Q: The target is a HIRAN domain-containing protein from Bacteroidota: MKTLALSSTENIVLPKMGIMTQLIELSRHDYIYVKNHLNENTPLIIELDKSRYWDENALAVFYKGFKLGYLNQTISKVVKKLMTKYGGVSAILKHKTTAKMPFDGIDILIKIG

The starting minibinder is: PKLTPEERFAAAKEIAEKTIRMLAEENADTGDEIPVRFYFIDPEGKLYGIQDVTTEDLKKVLQ

Folding the sequences together gives this model.
């Protein structure tokens, strides 16, 4: 039960918000293996990547165990704080962008609350 | 102790505004282009509002 939603309002769930942002490092991980399975509204998982010991804020994004990429460093710092404050976040794929060159882009929607 | 639709929207906007300030503070050191779009979602999951935030908007937040 989320503190923001519960402590003040017993019968109303506060509106949730979402942040849309583009993944980085899409070309360096497992995206190529699963890209044809990724569609709008596909659920994704955001996890703190403890293997990046030099960056305590690294948030990796997964599809069914396949690492797609990471959140931008600035976004990661903010989202990590929001995850802690609100007990977690969820994510969906929102848009695949076919960039002119040479790499696809993926925008995800991170839902808070 | 009931929130009206307007009050629920205001609460969501307050969370978004705090998030924007956090982004602005972190971006002040990096200078990255980090355009984001905020979606305001009702309890049933329907979208009822969108707010775009550009890097220029973030700079204005800090003045």

Where do they meet?

A: The binder's first strand pairs with target strand residues K16, G18 and M20, while its first helix lies against target M17 and the helix carrying K77, V78 and K81. Every structure and binding effect here comes from computation, not experiment.

Q: What does R37M do in the binder's first strand?

A: Predicted binding is about the same, so the start remains the running best. Methionine keeps the backbone hydrogen bond to target M20 but loses arginine's packing against it. Contacts elsewhere are both gained and lost.

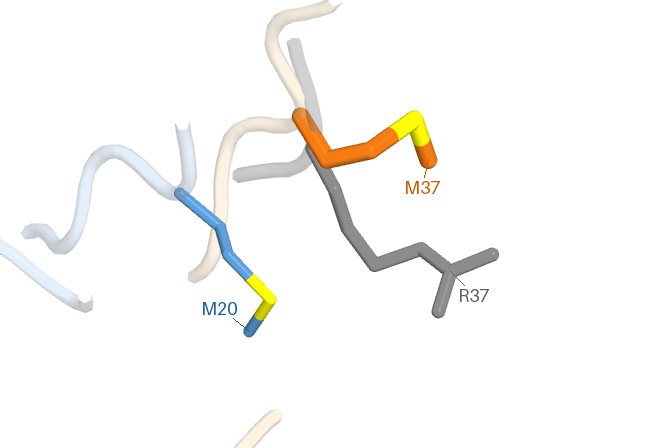
R37M is shown beside target M20, with the old side chain gray, the new one orange and the target blue. In every panel, a dashed line is a polar contact in that particular model; only those that persist from model to model count as bonds in the text.

Q: What about E26D in the first helix with Y48L in the second strand?

A: The pair is predicted to bind worse. E26 forms salt bridges with target K77 and K81, and Y48 rests on target P15. Shorter side chains may not reach, but the variant cannot be placed reliably, and neither substitution can be singled out.

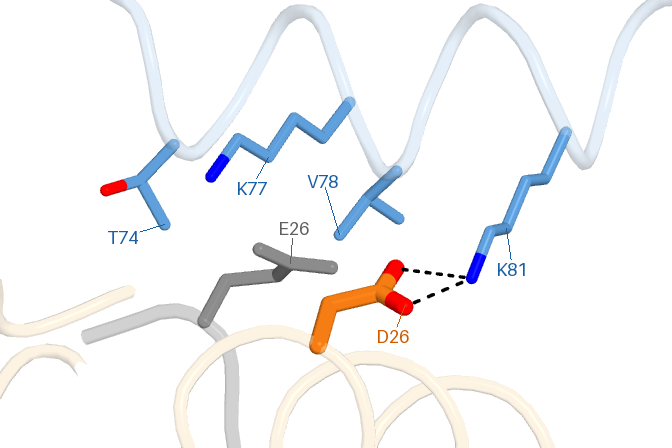
E26D is shown with target T74, K77, V78 and K81.

Q: How about F9P in the first helix with Y39R in the first strand?

A: Expected affinity hardly changes. Position 9 has no lasting target contact either way. Arginine keeps tyrosine's backbone bond to target G18 and its packing on M20 and L109, though it brings a positive charge near target K94.

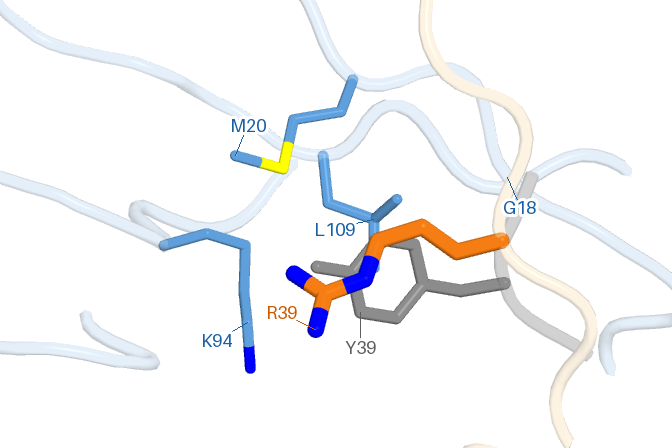
Y39R is shown with target G18, M20, K94 and L109.

Q: And E26Q alone?

A: It is expected to reduce affinity. The binding geometry is uncertain, but glutamine has glutamate's length without its charge, suggesting that attraction to target K77 and K81 matters.

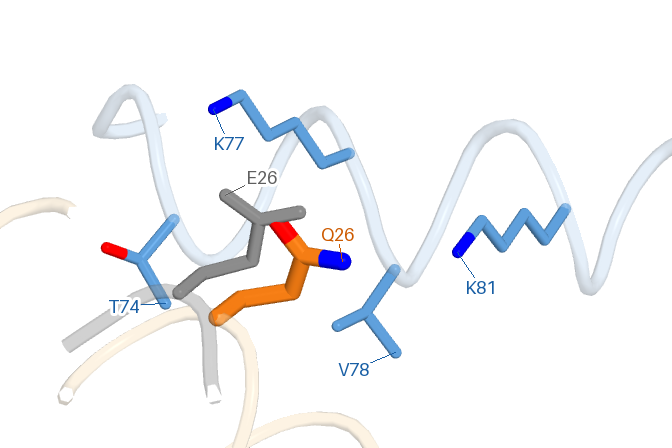
E26Q is shown with target T74, K77, V78 and K81.

Q: What happens with D32K in the loop and I41Q in the first strand?

A: Together they are predicted to impair binding. D32 only grazes target N72 and T74, while I41 pairs with the backbone of target K16 and lies against K16 and K111. Added positive charge or lost hydrophobic contact could hurt at this lysine-rich site, but there is no dependable model of the complex to tell.

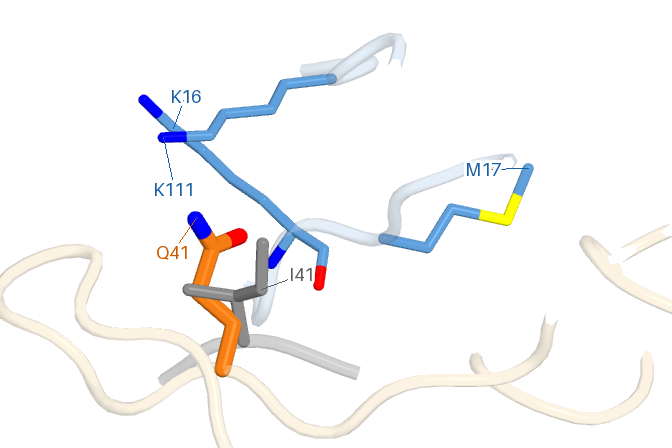
I41Q, laid onto the earlier design's pose, is shown with target K16, M17 and K111.

Q: What about V36L in the first strand?

A: This is a poorer predicted binder. Valine sits against target I19, and leucine's placement is unresolved. The position may prefer a side chain that branches next to the backbone, a shape well suited to strands.

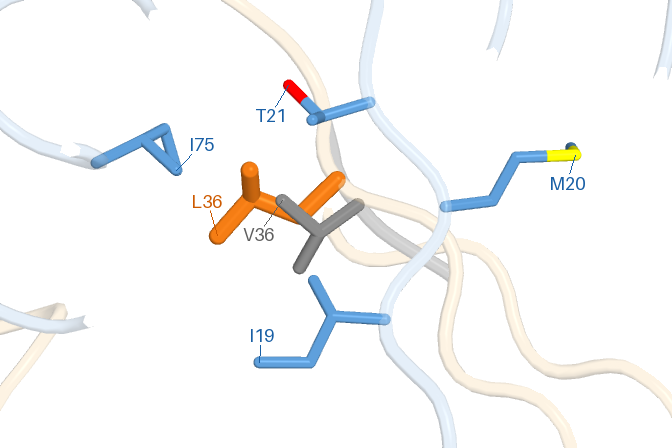
V36L, laid onto the earlier design's pose, is shown with target I19, M20, T21 and I75.

Q: And I34V in the loop with I41K?

A: Predicted binding stays level. The smaller valine keeps only slight contact with target N72. Lysine retains the backbone bond and packing with target K16 but loses K111, and binder P43 leaves target V13. These losses appear tolerable.

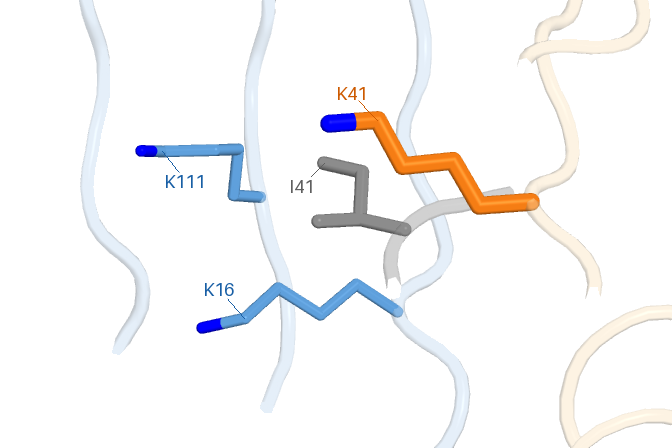
I41K is shown with target K16 and K111.

Q: What does P35N do at the beginning of the first strand?

A: It is predicted to bind far better and becomes the running best. Proline has no stable target contact, asparagine merely brushes target M20, and binder Y39 gains packing on target K94. That hardly explains so large an effect. Possibly, removing proline's ring and restoring a backbone NH helps the strand take up its pairing shape.

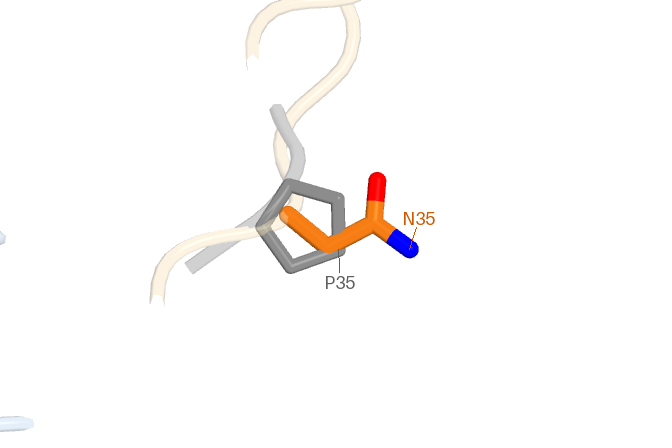
P35N is shown with no target residue close enough to be drawn.

Q: What about adding E14K and I15L in the first helix?

A: The pair is expected to enhance affinity, and both join N35 in the running best. Position 14 makes no consistent target contact before or after. Leucine keeps isoleucine's contact with target M17 and also reaches Y86. Binder L23 and I34 gain packing on target I75, while V36 loses target I19 and Y39 loses target K94. Broader hydrophobic contact may help, but neither substitution is tested alone.

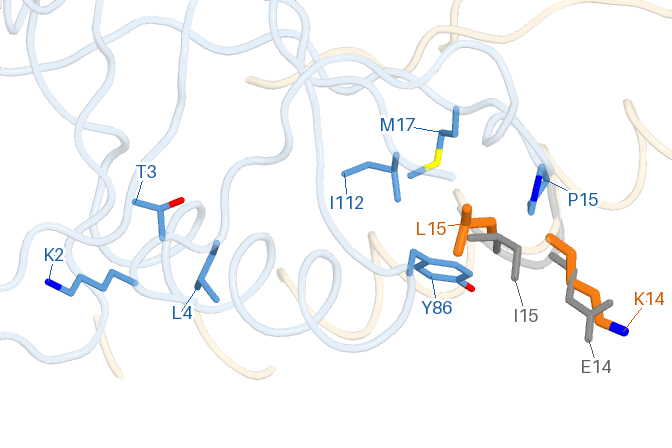
I15L and E14K are shown with target residues including P15, M17, Y86 and I112.

Q: And F40D in the first strand?

A: It is predicted to improve binding and is carried forward. In the preceding design, phenylalanine only skims target K16 and M17, and aspartate just skims K16. Binder I41 gains packing on target M17 and G18, and D32 gains a hydrogen bond to the backbone of target Q73, though I34 loses target I75. A negative charge may suit the neighborhood of K16, but no salt bridge appears, so the benefit could be indirect.

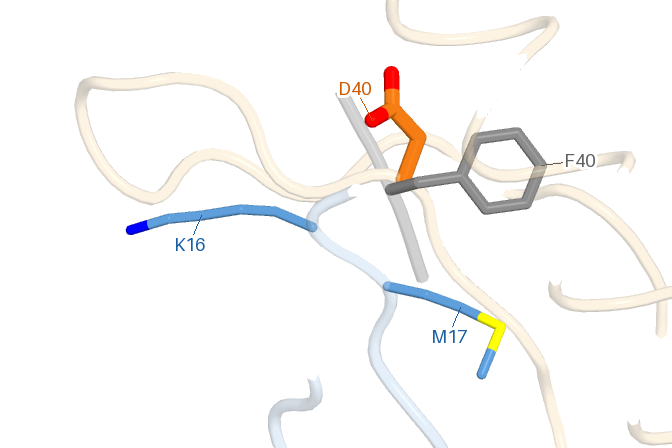
F40D is shown with target K16 and M17.

Q: How does A12E in the first helix fare with D32N?

A: The variant is predicted to bind worse. Glutamate packs on target P15, K16 and M17, which alanine scarcely reaches, and bonds to the M17 backbone. Asparagine keeps a hydrogen bond to target T74 but loses aspartate's bonds to the Q73 and T74 backbone. Binder E26 also loses its salt bridge to target K77. Those losses may outweigh the gains, though the two substitutions cannot be separated.

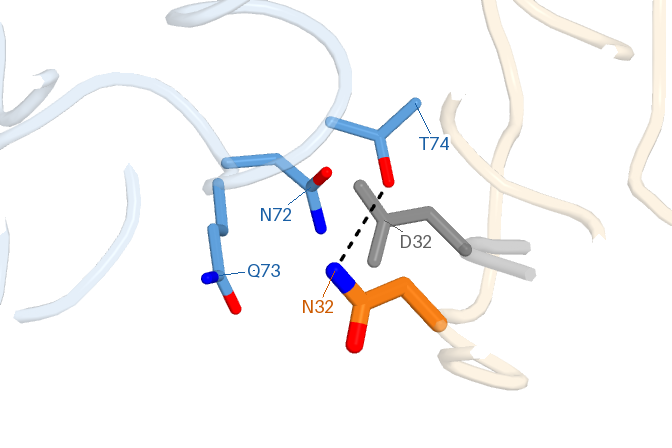
D32N is shown with target N72, Q73 and T74.

Q: What about L3D near the binder's N-terminus?

A: Expected affinity is essentially unchanged. Leucine rests on target V13 and aspartate gives up that contact, which suggests it contributes little.

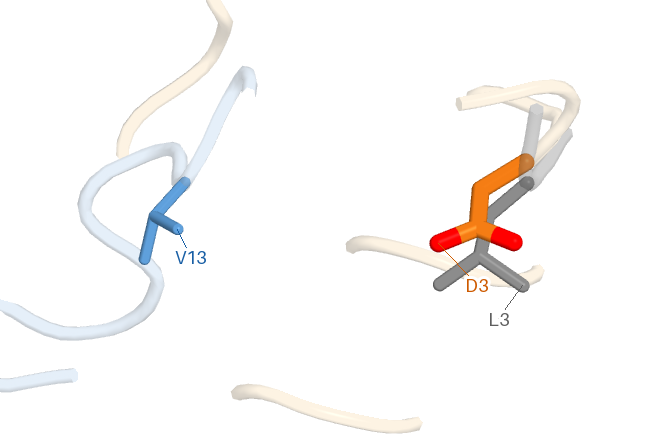
L3D is shown with target V13.

Q: And D29L in the first helix with I41M?

A: The pair is predicted to bind about equally well. Position 29 stays off the interface. Methionine keeps packing on target M17 and K111 and adds P15, but loses contact with K16 and G18, including the backbone bond. Binder P43 gains target L14, and D32 trades its bond to target Q73 for one to N72, so the changes may balance.

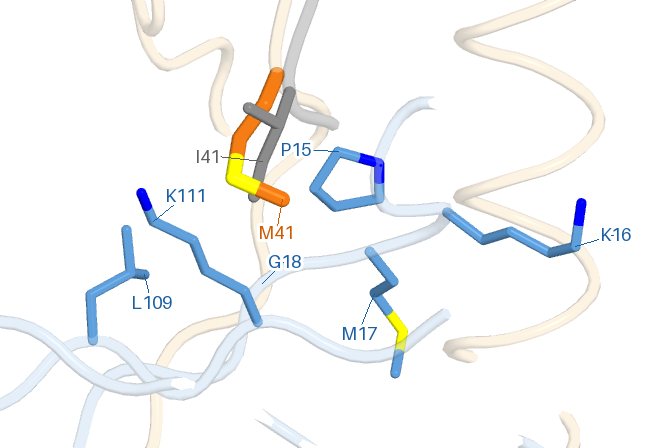
I41M is shown with target P15, K16, M17, G18, L109 and K111.

Q: What does R37G do?

A: It makes little difference to predicted binding. The backbone bond to target M20 survives without a side chain, although the packing on M20 goes, as does the backbone bond from binder I41 to target K16.

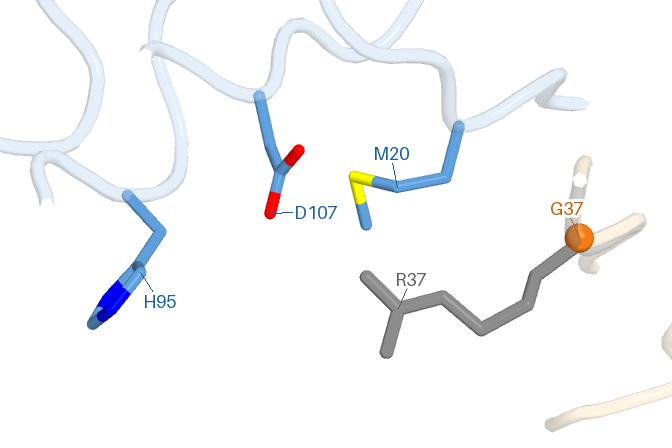
R37G is shown with target M20, H95 and D107.

Q: And R37V?

A: Predicted affinity again holds steady. Valine likewise keeps the backbone bond to target M20 without arginine's packing. With methionine, glycine and valine all tolerated, this position seems to contribute mainly through its backbone.

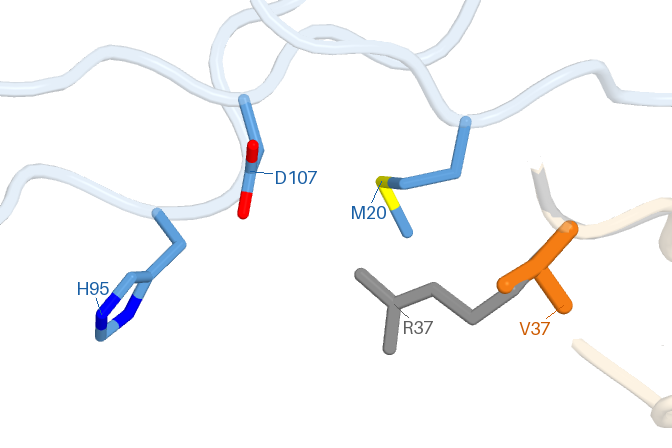
R37V is shown with target M20, H95 and D107.

Q: How about V36I?

A: It is a comparable predicted binder, so valine stays. In the running best, valine contacts target T21 and I75, whereas isoleucine contacts I19 and T21. Both branch next to the backbone, which may explain the contrast with leucine, although that variant comes from an earlier design.

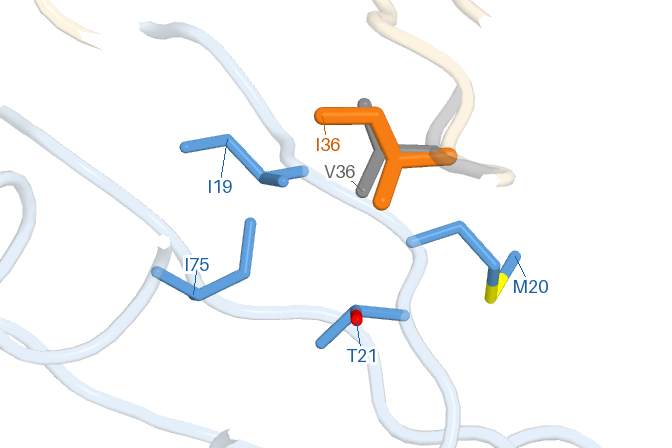
V36I is shown with target I19, M20, T21 and I75.

Q: What about L23Y in the first helix with D32S?

A: This variant is predicted to bind far worse. Tyrosine keeps leucine's contacts with target I75 and V78 and adds a hydrogen bond to T74, but serine loses all of aspartate's bonds to target Q73 and T74. Binder M22 also loses target L82, and E26 loses target V78. The bulky ring may displace the helix, the loop may lose its anchor, or both.

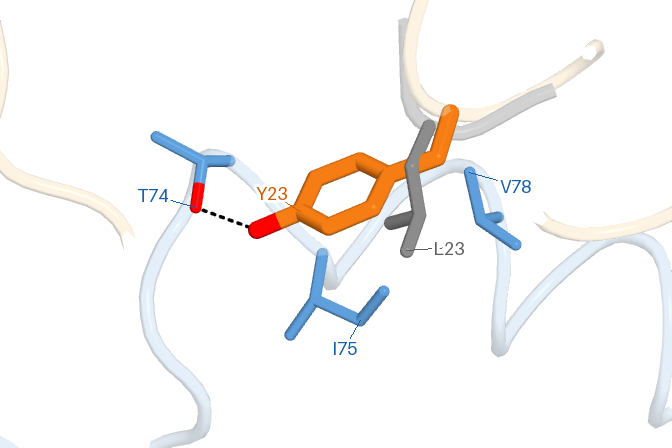
L23Y is shown with target T74, I75 and V78.

Q: Which design is best overall?

A: The one carrying E14K, I15L, P35N and F40D, which is predicted to bind far better than the start: PKLTPEERFAAAKKLAEKTIRMLAEENADTGDEINVRFYDIDPEGKLYGIQDVTTEDLKKVLQ

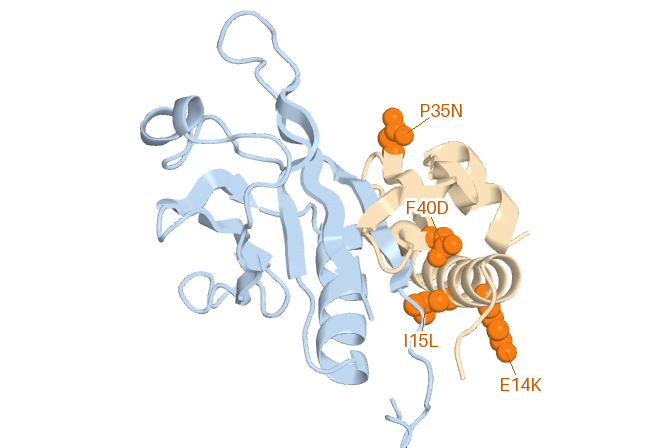
The final complex is shown with the target pale blue, the binder pale orange and the side chains that differ from the start as orange spheres.

Q: What does this target want from a binder?

A: The predictions favor a strand whose positions 37, 39 and 41 pair with the backbone of target M20, G18 and K16, with some freedom in their side chains. Along it, they prefer asparagine to proline at 35, valine or isoleucine at 36, and aspartate to phenylalanine at 40.

In the favored helix, hydrophobic L15 meets target M17 and Y86, M22 and L23 cover target I75, V78 and L82, and glutamate at 26 pairs with target K77 and K81. In the loop, aspartate at 32 hydrogen-bonds to target Q73 and T74.

The predictions argue against removing the charge at 26 or placing leucine at 36. Replacing D32, shortening E26 or putting a large ring at 23 also looks unfavorable, though that evidence comes only from paired substitutions.